# A nanobody against a SnoaL-like domain

The target was a SnoaL-like domain-containing protein from Alphaproteobacteria, possibly one domain of a longer chain. Its site combined a helical face with neighboring strands, both bearing charged side chains. All structures and binding effects here were computed, not measured.

Target sequence: MAVPTEDEIRHFLHEQIELWNAGKREEQTALYRRFAAKELVIEYVGQPVGDGWRTFEHMWDTFGGKVRVEVDLMLVNGSEGACHHRNLRLASGVVNPSIETYRFEEGRLFIRYFYVPTPVQ

Starting nanobody: QVQLVESGGGLVQAGGSLTLSCVASGRTRGIYRMGWFRQAPGKEREFVAAIRRRDGSTNYADSVKGRFTISRDDAKNTVYLQMNSLKPEETAVYYCAARVVLRRGNIEIFHDYWGQGTQVTVSS

The predicted pose of the binder on its target:
Amino acid sequence: MAVPTEDEIRHFLHEQIELWNAGKREEQTALYRRFAAKELVIEYVGQPVGDGWRTFEHMWDTFGGKVRVEVDLMLVNGSEGACHHRNLRLASGVVNPSIETYRFEEGRLFIRYFYVPTPVQ
Amino acid sequence: QVQLVESGGGLVQAGGSLTLSCVASGRTRGIYRMGWFRQAPGKEREFVAAIRRRDGSTNYADSVKGRFTISRDDAKNTVYLQMNSLKPEETAVYYCAARVVLRRGNIEIFHDYWGQGTQVTVSS
Repeated sequence: MAVPTEDEIRHFLHEQIELWNAGKREEQTALYRRFAAKELVIEYVGQPVGDGWRTFEHMWDTFGGKVRVEVDLMLVNGSEGACHHRNLRLASGVVNPSIETYRFEEGRLFIRYFYVPTPVQ
Repeated sequence: QVQLVESGGGLVQAGGSLTLSCVASGRTRGIYRMGWFRQAPGKEREFVAAIRRRDGSTNYADSVKGRFTISRDDAKNTVYLQMNSLKPEETAVYYCAARVVLRRGNIEIFHDYWGQGTQVTVSS
């Protein structure tokens, strides 16, 4: 896929959350494959970067159907985007904020995930 | 900017059915999703169902799949929740919610609007 336009990036950012919340794993995987056919990189900031597709599958295996995501802010500029999310753990009601940045190249997607878990006091 | 009014709550026996309605008014053009949440006494507000305005796609909490159906009437800015085979543990205040997106240039900002809630009581 060529470098996505801003409108294609907005579509991706909206659709990925709706598919996640709906539990539509196969459809979300297909969406990611369309934008990251050549490479997917997912970095949890402060942790080593592993294989992006294994990270993607692990997120589904661990959190699929257990976390609902709400977008509070979305910013798209050129081939890059940034989102502020609230991540609601359904079993506990705990809400964790995250900031995610996205960089799109031709067939490549680079995600940086700033995720701060709620402190236990 | 958006007002939500729920109706249709009440007392129903276990196994029974109830339909909730939510009418949106005000600046409704920015609504991209409407849905239902519920809150039982002493519990967190939990997601029940949502419907996306653009294409009518739906999603449901696992606990209600197959028993509850969300639908819409776009001409009336109304969403409905058909609740079948109700269980006593589904006794709660049910809230209508609308997510509104405001786009200014390259920024989208999302706001939630909530109704006042309607009581649903499921007796044994």

Numbering runs sequentially along each chain, without an antibody scheme. Initially, the nanobody's CDR3 paired its backbone with target D72, M74 and V76, while CDR1 and CDR2 arginines reached target E15, E18 and E70. Each round placed replacements in the baseline, the best nanobody so far.

## The acidic patches

Round 1 combined S57I in CDR2 with R99K in CDR3, and predicted affinity rose sharply. Lysine kept arginine's salt bridge to target E70 and hydrogen bond to the V71 backbone, but lost the bridge to D72. Isoleucine grazed target E18, where serine had made no steady contact. These modest changes did not explain the gain, but both entered the baseline.

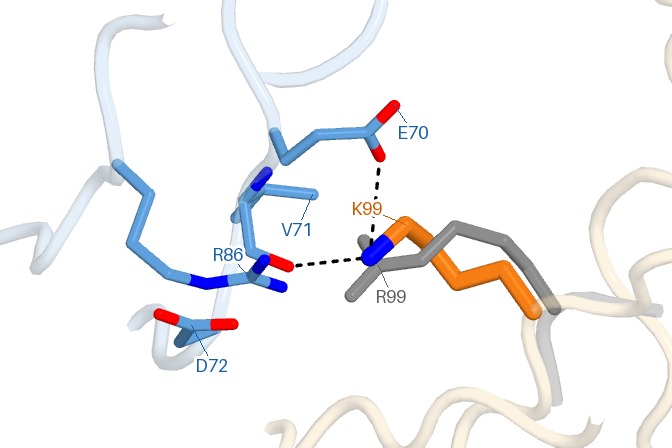
R99K beside target E70, V71, D72 and R86, with the old side chain gray, the new one orange and target residues blue. Dashes in these pictures mark polar contacts in a single prediction; the discussion ignores those that don't recur across predictions.

Round 2, R54S with D112N, was strongly disfavored by the calculation. It removed the charges that bridged to target E15 and R86, respectively. No reliable pose emerged, leaving the cause uncertain.

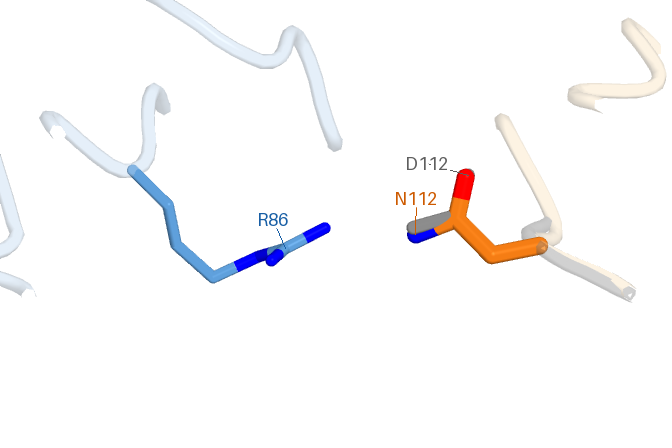
D112N near target R86.

In round 3, A50S and I109R were predicted to be harmful. Serine, like alanine, only brushed target R68, and arginine packed against target L73, which isoleucine had hardly reached. Binder R33 lost its salt bridge to target E70, possibly outweighing that packing.

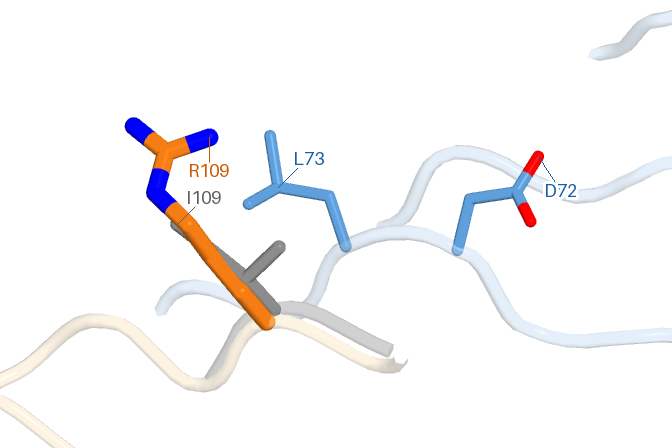
I109R beside target D72 and L73.

Round 4 brought R54Y, T58L, K99R and N106V, and predicted affinity fell steeply. The model could not place this variant with confidence. Arginine had worked at 99 initially, so suspicion also fell on the others, including tyrosine's inability to form a salt bridge with target E15.

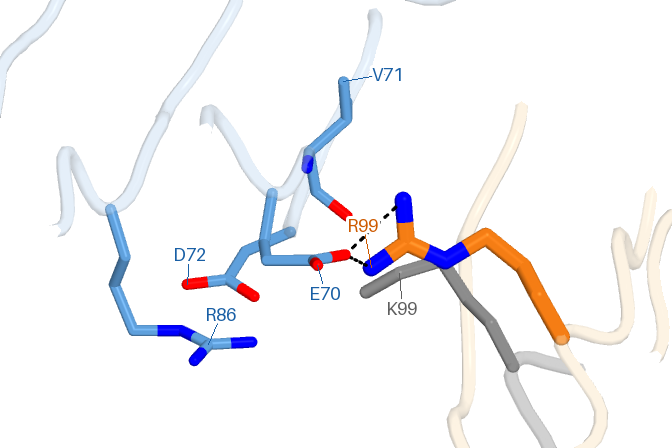
K99R with target E70, V71, D72 and R86.

With R52K and D112Y, round 5 was expected to be a much weaker binder. R52 had bridged to target E15 and packed on E18, and D112 had paired with target R86. Lysine preserved the former's charge and tyrosine removed the latter's, but without a dependable pose neither could be blamed.

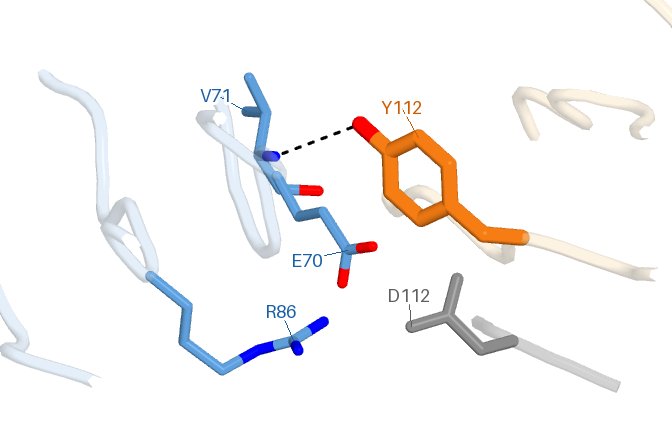
D112Y near target E70, V71 and R86.

## CDR3 along the strand

Round 6 paired R103W with I109R and was predicted to be very harmful. R103 had packed against target R10 despite their like charges, whereas tryptophan found no lasting contact. R109 again lay against target L73, without rescuing the design.

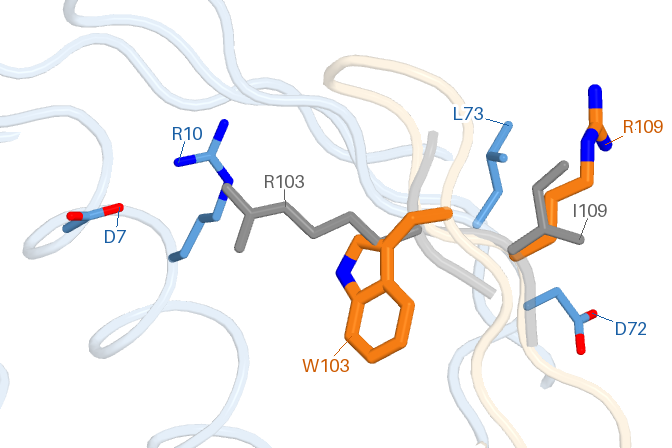
I109R and R103W with target D7, R10, D72 and L73.

The calculation heavily disfavored round 7, R33T with K99L. Both original residues had formed salt bridges to target E70, and R33 also to E18. No convincing pose remained, plausibly because this acidic surface had lost its positive partners.

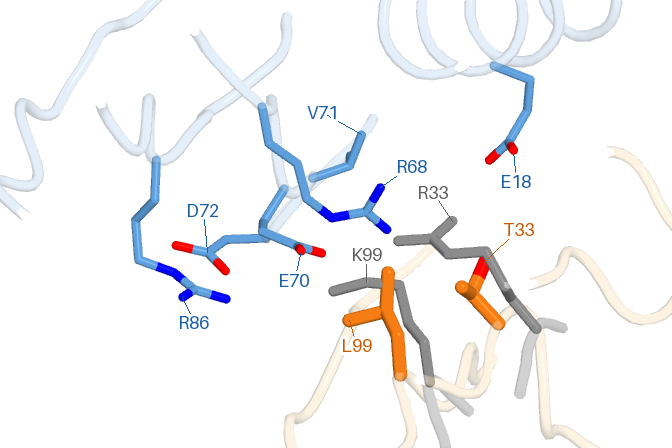
R33T and K99L with target E18, R68, E70, V71, D72 and R86.

For K99Q and I107V in round 8, predicted affinity dropped sharply, again with no trustworthy pose. Glutamine can donate hydrogen bonds but lacks lysine's charge for target E70, while valine offers less surface than the isoleucine that packed on target L75. Either might have mattered.

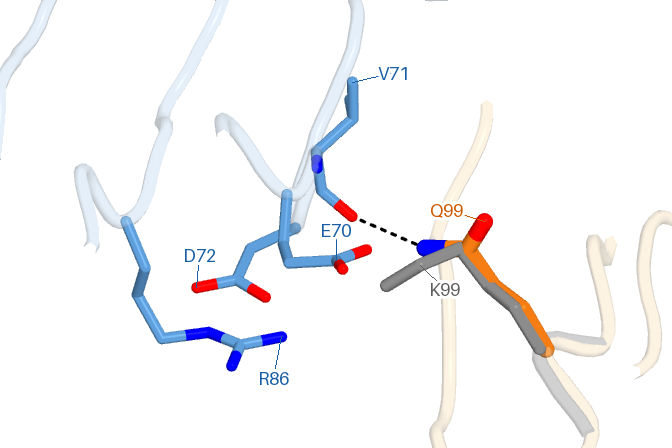
K99Q beside target E70, V71, D72 and R86.

Round 9, E108T with I109V, gave a far weaker predicted binder. Threonine retained the backbone hydrogen bond with target M74 but lost glutamate's hydrogen bond to H14 and packing on R10. Position 109 remained peripheral, suggesting that the shorter reach at 108 was the problem.

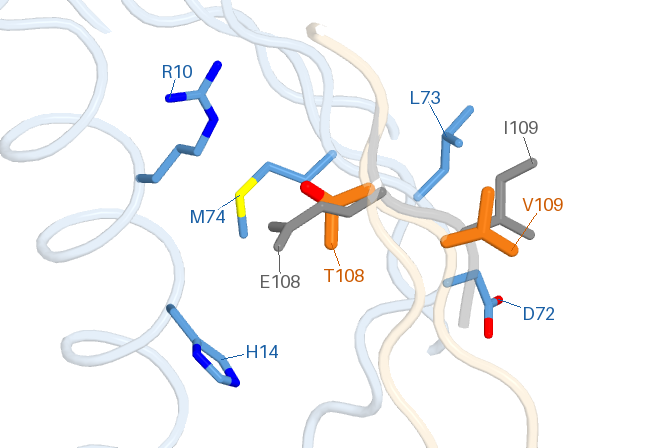
E108T and I109V with target R10, H14, D72, L73 and M74.

## CDR1 and CDR2 on the helix

Round 10 introduced Y32F, R54N, I109V and D112E, and predicted affinity fell. Lacking a hydroxyl, F32 lost the hydrogen bond to target E18. N54 gave up the bridge to target E15, and E112 lost target R86 while staying near the like-charged E70. V109 changed little, and extra CDR3 packing on target H14 and M74 apparently could not compensate.

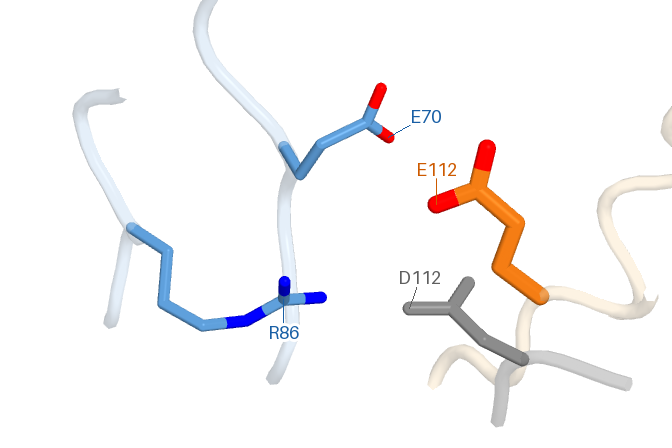
D112E near target E70 and R86.

Round 11, D55S with N59S, was strongly favored by the calculation and became the baseline. Aspartate had sat near target E15; serine removed that likely repulsion and hydrogen-bonded to E18. S59 kept the hydrogen bond to target R68 and packing on N21. Binder Y32 engaged target H14 and framework F47 reached target L90, although the salt bridges from binder R52 and R54 to target E15 and from R33 to E18 disappeared.

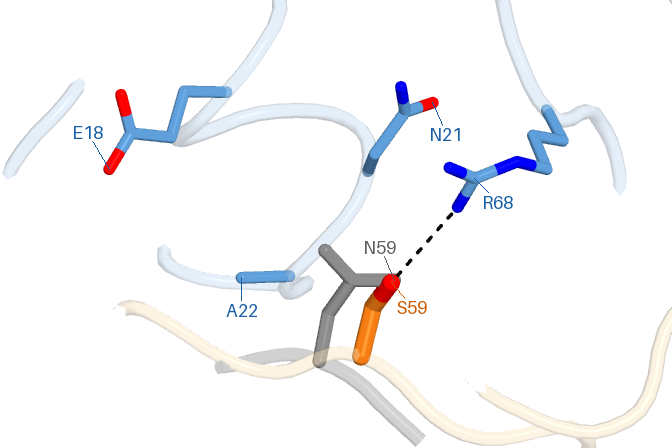
N59S among target E18, N21, A22 and R68.

In round 12, S55R and I57N lowered predicted affinity greatly. Arginine traded serine's hydrogen bond to target E18 for a salt bridge to E15, and asparagine lost most of isoleucine's packing on E18. A close fit around that glutamate seemed more valuable than another charge pair.

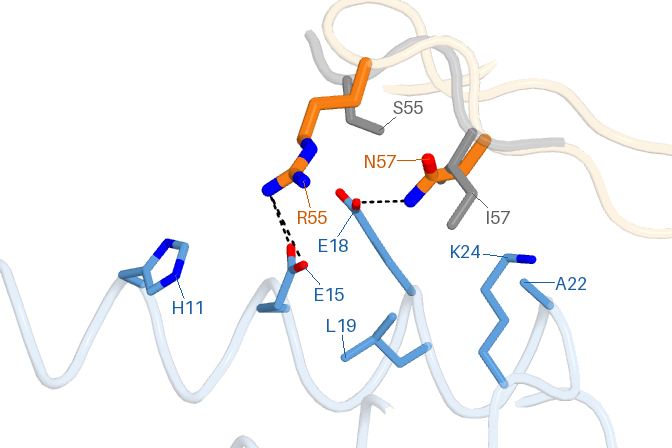
I57N and S55R with target H11, E15, E18, L19, A22 and K24.

Round 13 combined R52F, I57L, S59N and D112Y, and was expected to bind much more weakly. F52 packed on target E18 and N21, L57 spread along the helix, and Y112 hydrogen-bonded to target E70. However, salt bridges to target E18 and R86 vanished, as did position 59's hydrogen bond to R68. Added packing apparently did not offset these losses.

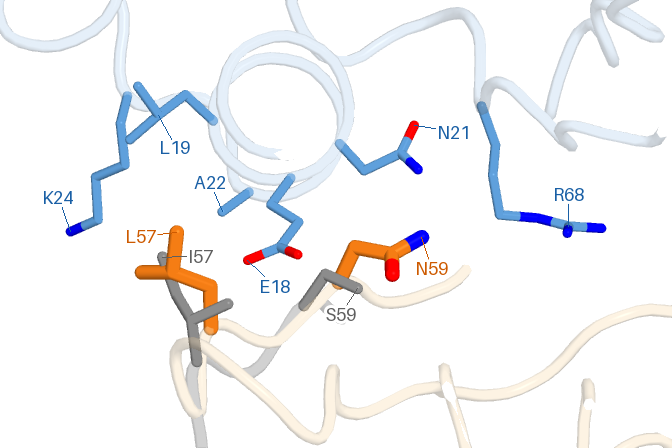
I57L and S59N with target E18, L19, N21, A22, K24 and R68.

Y32R, R33F, A50R and S59T, in round 14, were predicted to be severely harmful and yielded no credible pose. They replaced the partners of target H14 and E70 and enlarged both residues near target R68, where R50 could have added crowding and repulsion.

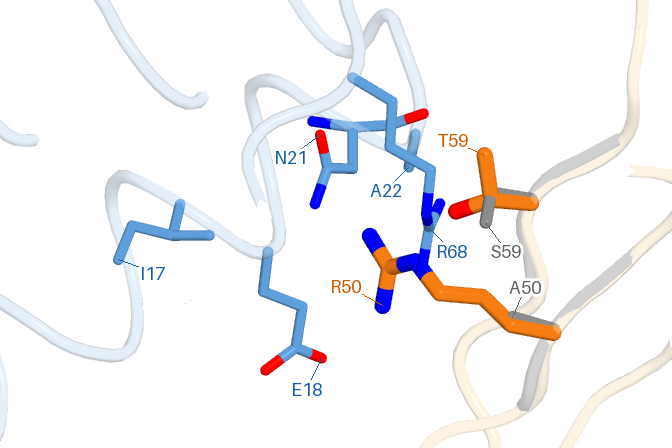
S59T and A50R laid onto the earlier design's pose, with target I17, E18, N21, A22 and R68.

Round 15 tried S55R with I57K, and predicted affinity plunged. Long, charged side chains replaced the serine and isoleucine resting on target E18. The model found no secure placement, consistent with fit mattering more here than opposite charge alone.

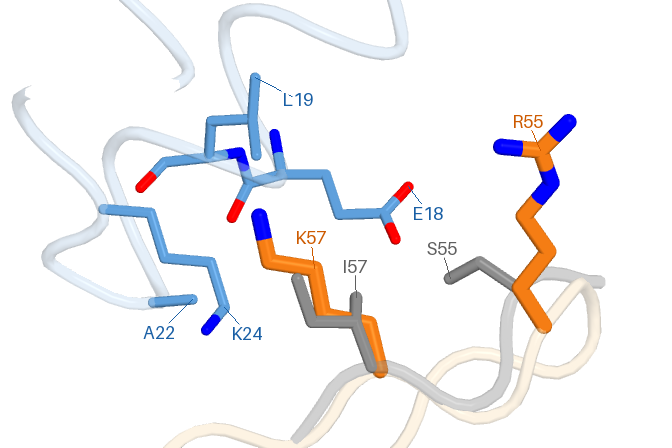
I57K and S55R laid onto the earlier design's pose, with target E18, L19, A22 and K24.

## Around H14, E18 and the strand's end

Round 16, Y32N with N106T, was markedly disfavored by the calculation. Asparagine lost tyrosine's hydrogen bond and packing with target H14, perhaps for lack of reach. T106 kept the backbone pairing with target V76 but no longer packed against it.

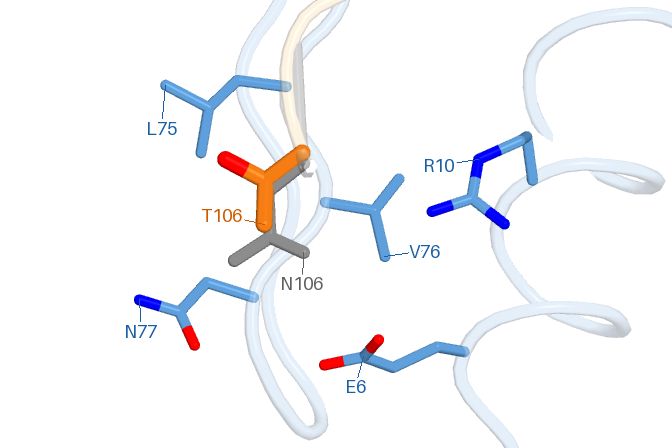
N106T with target E6, R10, L75, V76 and N77.

Round 17 made R29S, R33T, R52S and D112N, which together were predicted to be helpful and were carried forward. Position 29 made no steady contact either way. T33 and N112 gave up salt bridges but also shed like-charge neighbors: target R68 for the former, E70 and D72 for the latter. S52 hydrogen-bonded to target E18 in place of a salt bridge, perhaps making room for binder R54, which now engaged target H11, H14 and E15. R33T and D112N had each appeared in a losing combination, so their value probably depended on context.

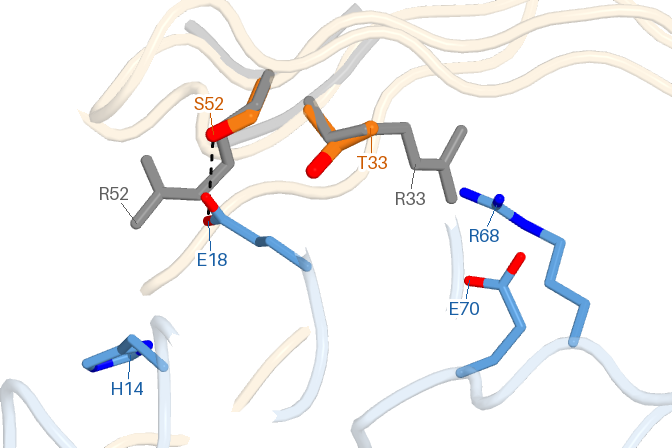
R52S and R33T with target H14, E18, R68 and E70.

Round 18, with Y32H, S52N, R54H and N106G, was expected to be a far weaker binder. H32 kept the hydrogen bond to target H14 but not the packing, N52 preserved the contacts with target E18, and G106 retained only backbone pairing with target V76. H54 lost arginine's whole network on the helix, the likeliest cause.

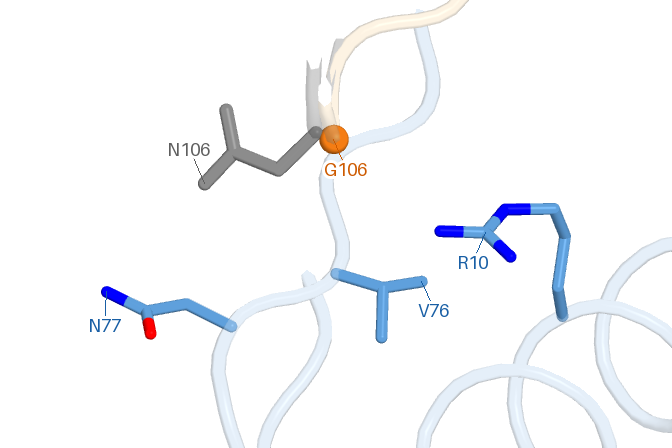
N106G with target R10, V76 and N77.

## The whole interface

The best design came from round 17, with a confidently modelled interface and predicted affinity far above the start. It carried R29S, R33T, R52S, D55S, S57I, N59S, R99K and D112N.

Final nanobody: QVQLVESGGGLVQAGGSLTLSCVASGRTSGIYTMGWFRQAPGKEREFVAAISRRSGITSYADSVKGRFTISRDDAKNTVYLQMNSLKPEETAVYYCAAKVVLRRGNIEIFHNYWGQGTQVTVSS

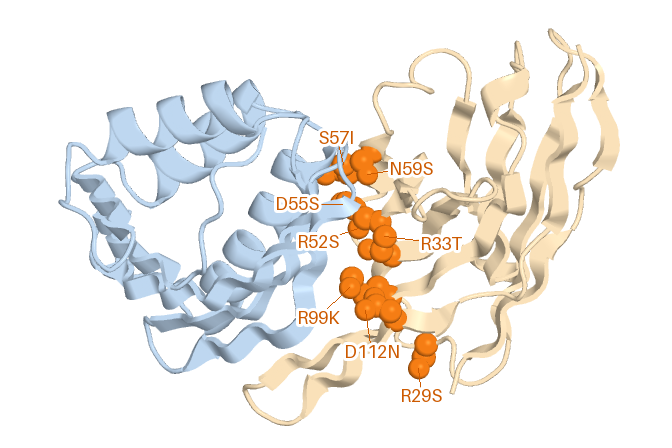
The final complex, with the target pale blue, the binder pale orange and side chains differing from the start as orange spheres.

Because replacements always came in groups, individual preferences remain inferences. On the helix, the predictions favored binder Y32 against target H14, a long, positive R54 reaching target E15 and E18, and small hydrogen-bonding serines at 52 and 55 with hydrophobic I57 around target E18. Serine at 59 suited target N21 and R68, with framework F47 packing nearby.

Along the strand, they favored a positive residue, preferably lysine, at 99 for target E70, and backbone pairing through binder N106, E108 and F110. Hydrophobic I107 and F110 covered the target's strand, while E108 reached back to target H14. The predictions argued against aspartate or arginine at 55, polar residues at 57, arginine at 109, shortening 32, 54 or 108, and adding salt bridges at the expense of close fit.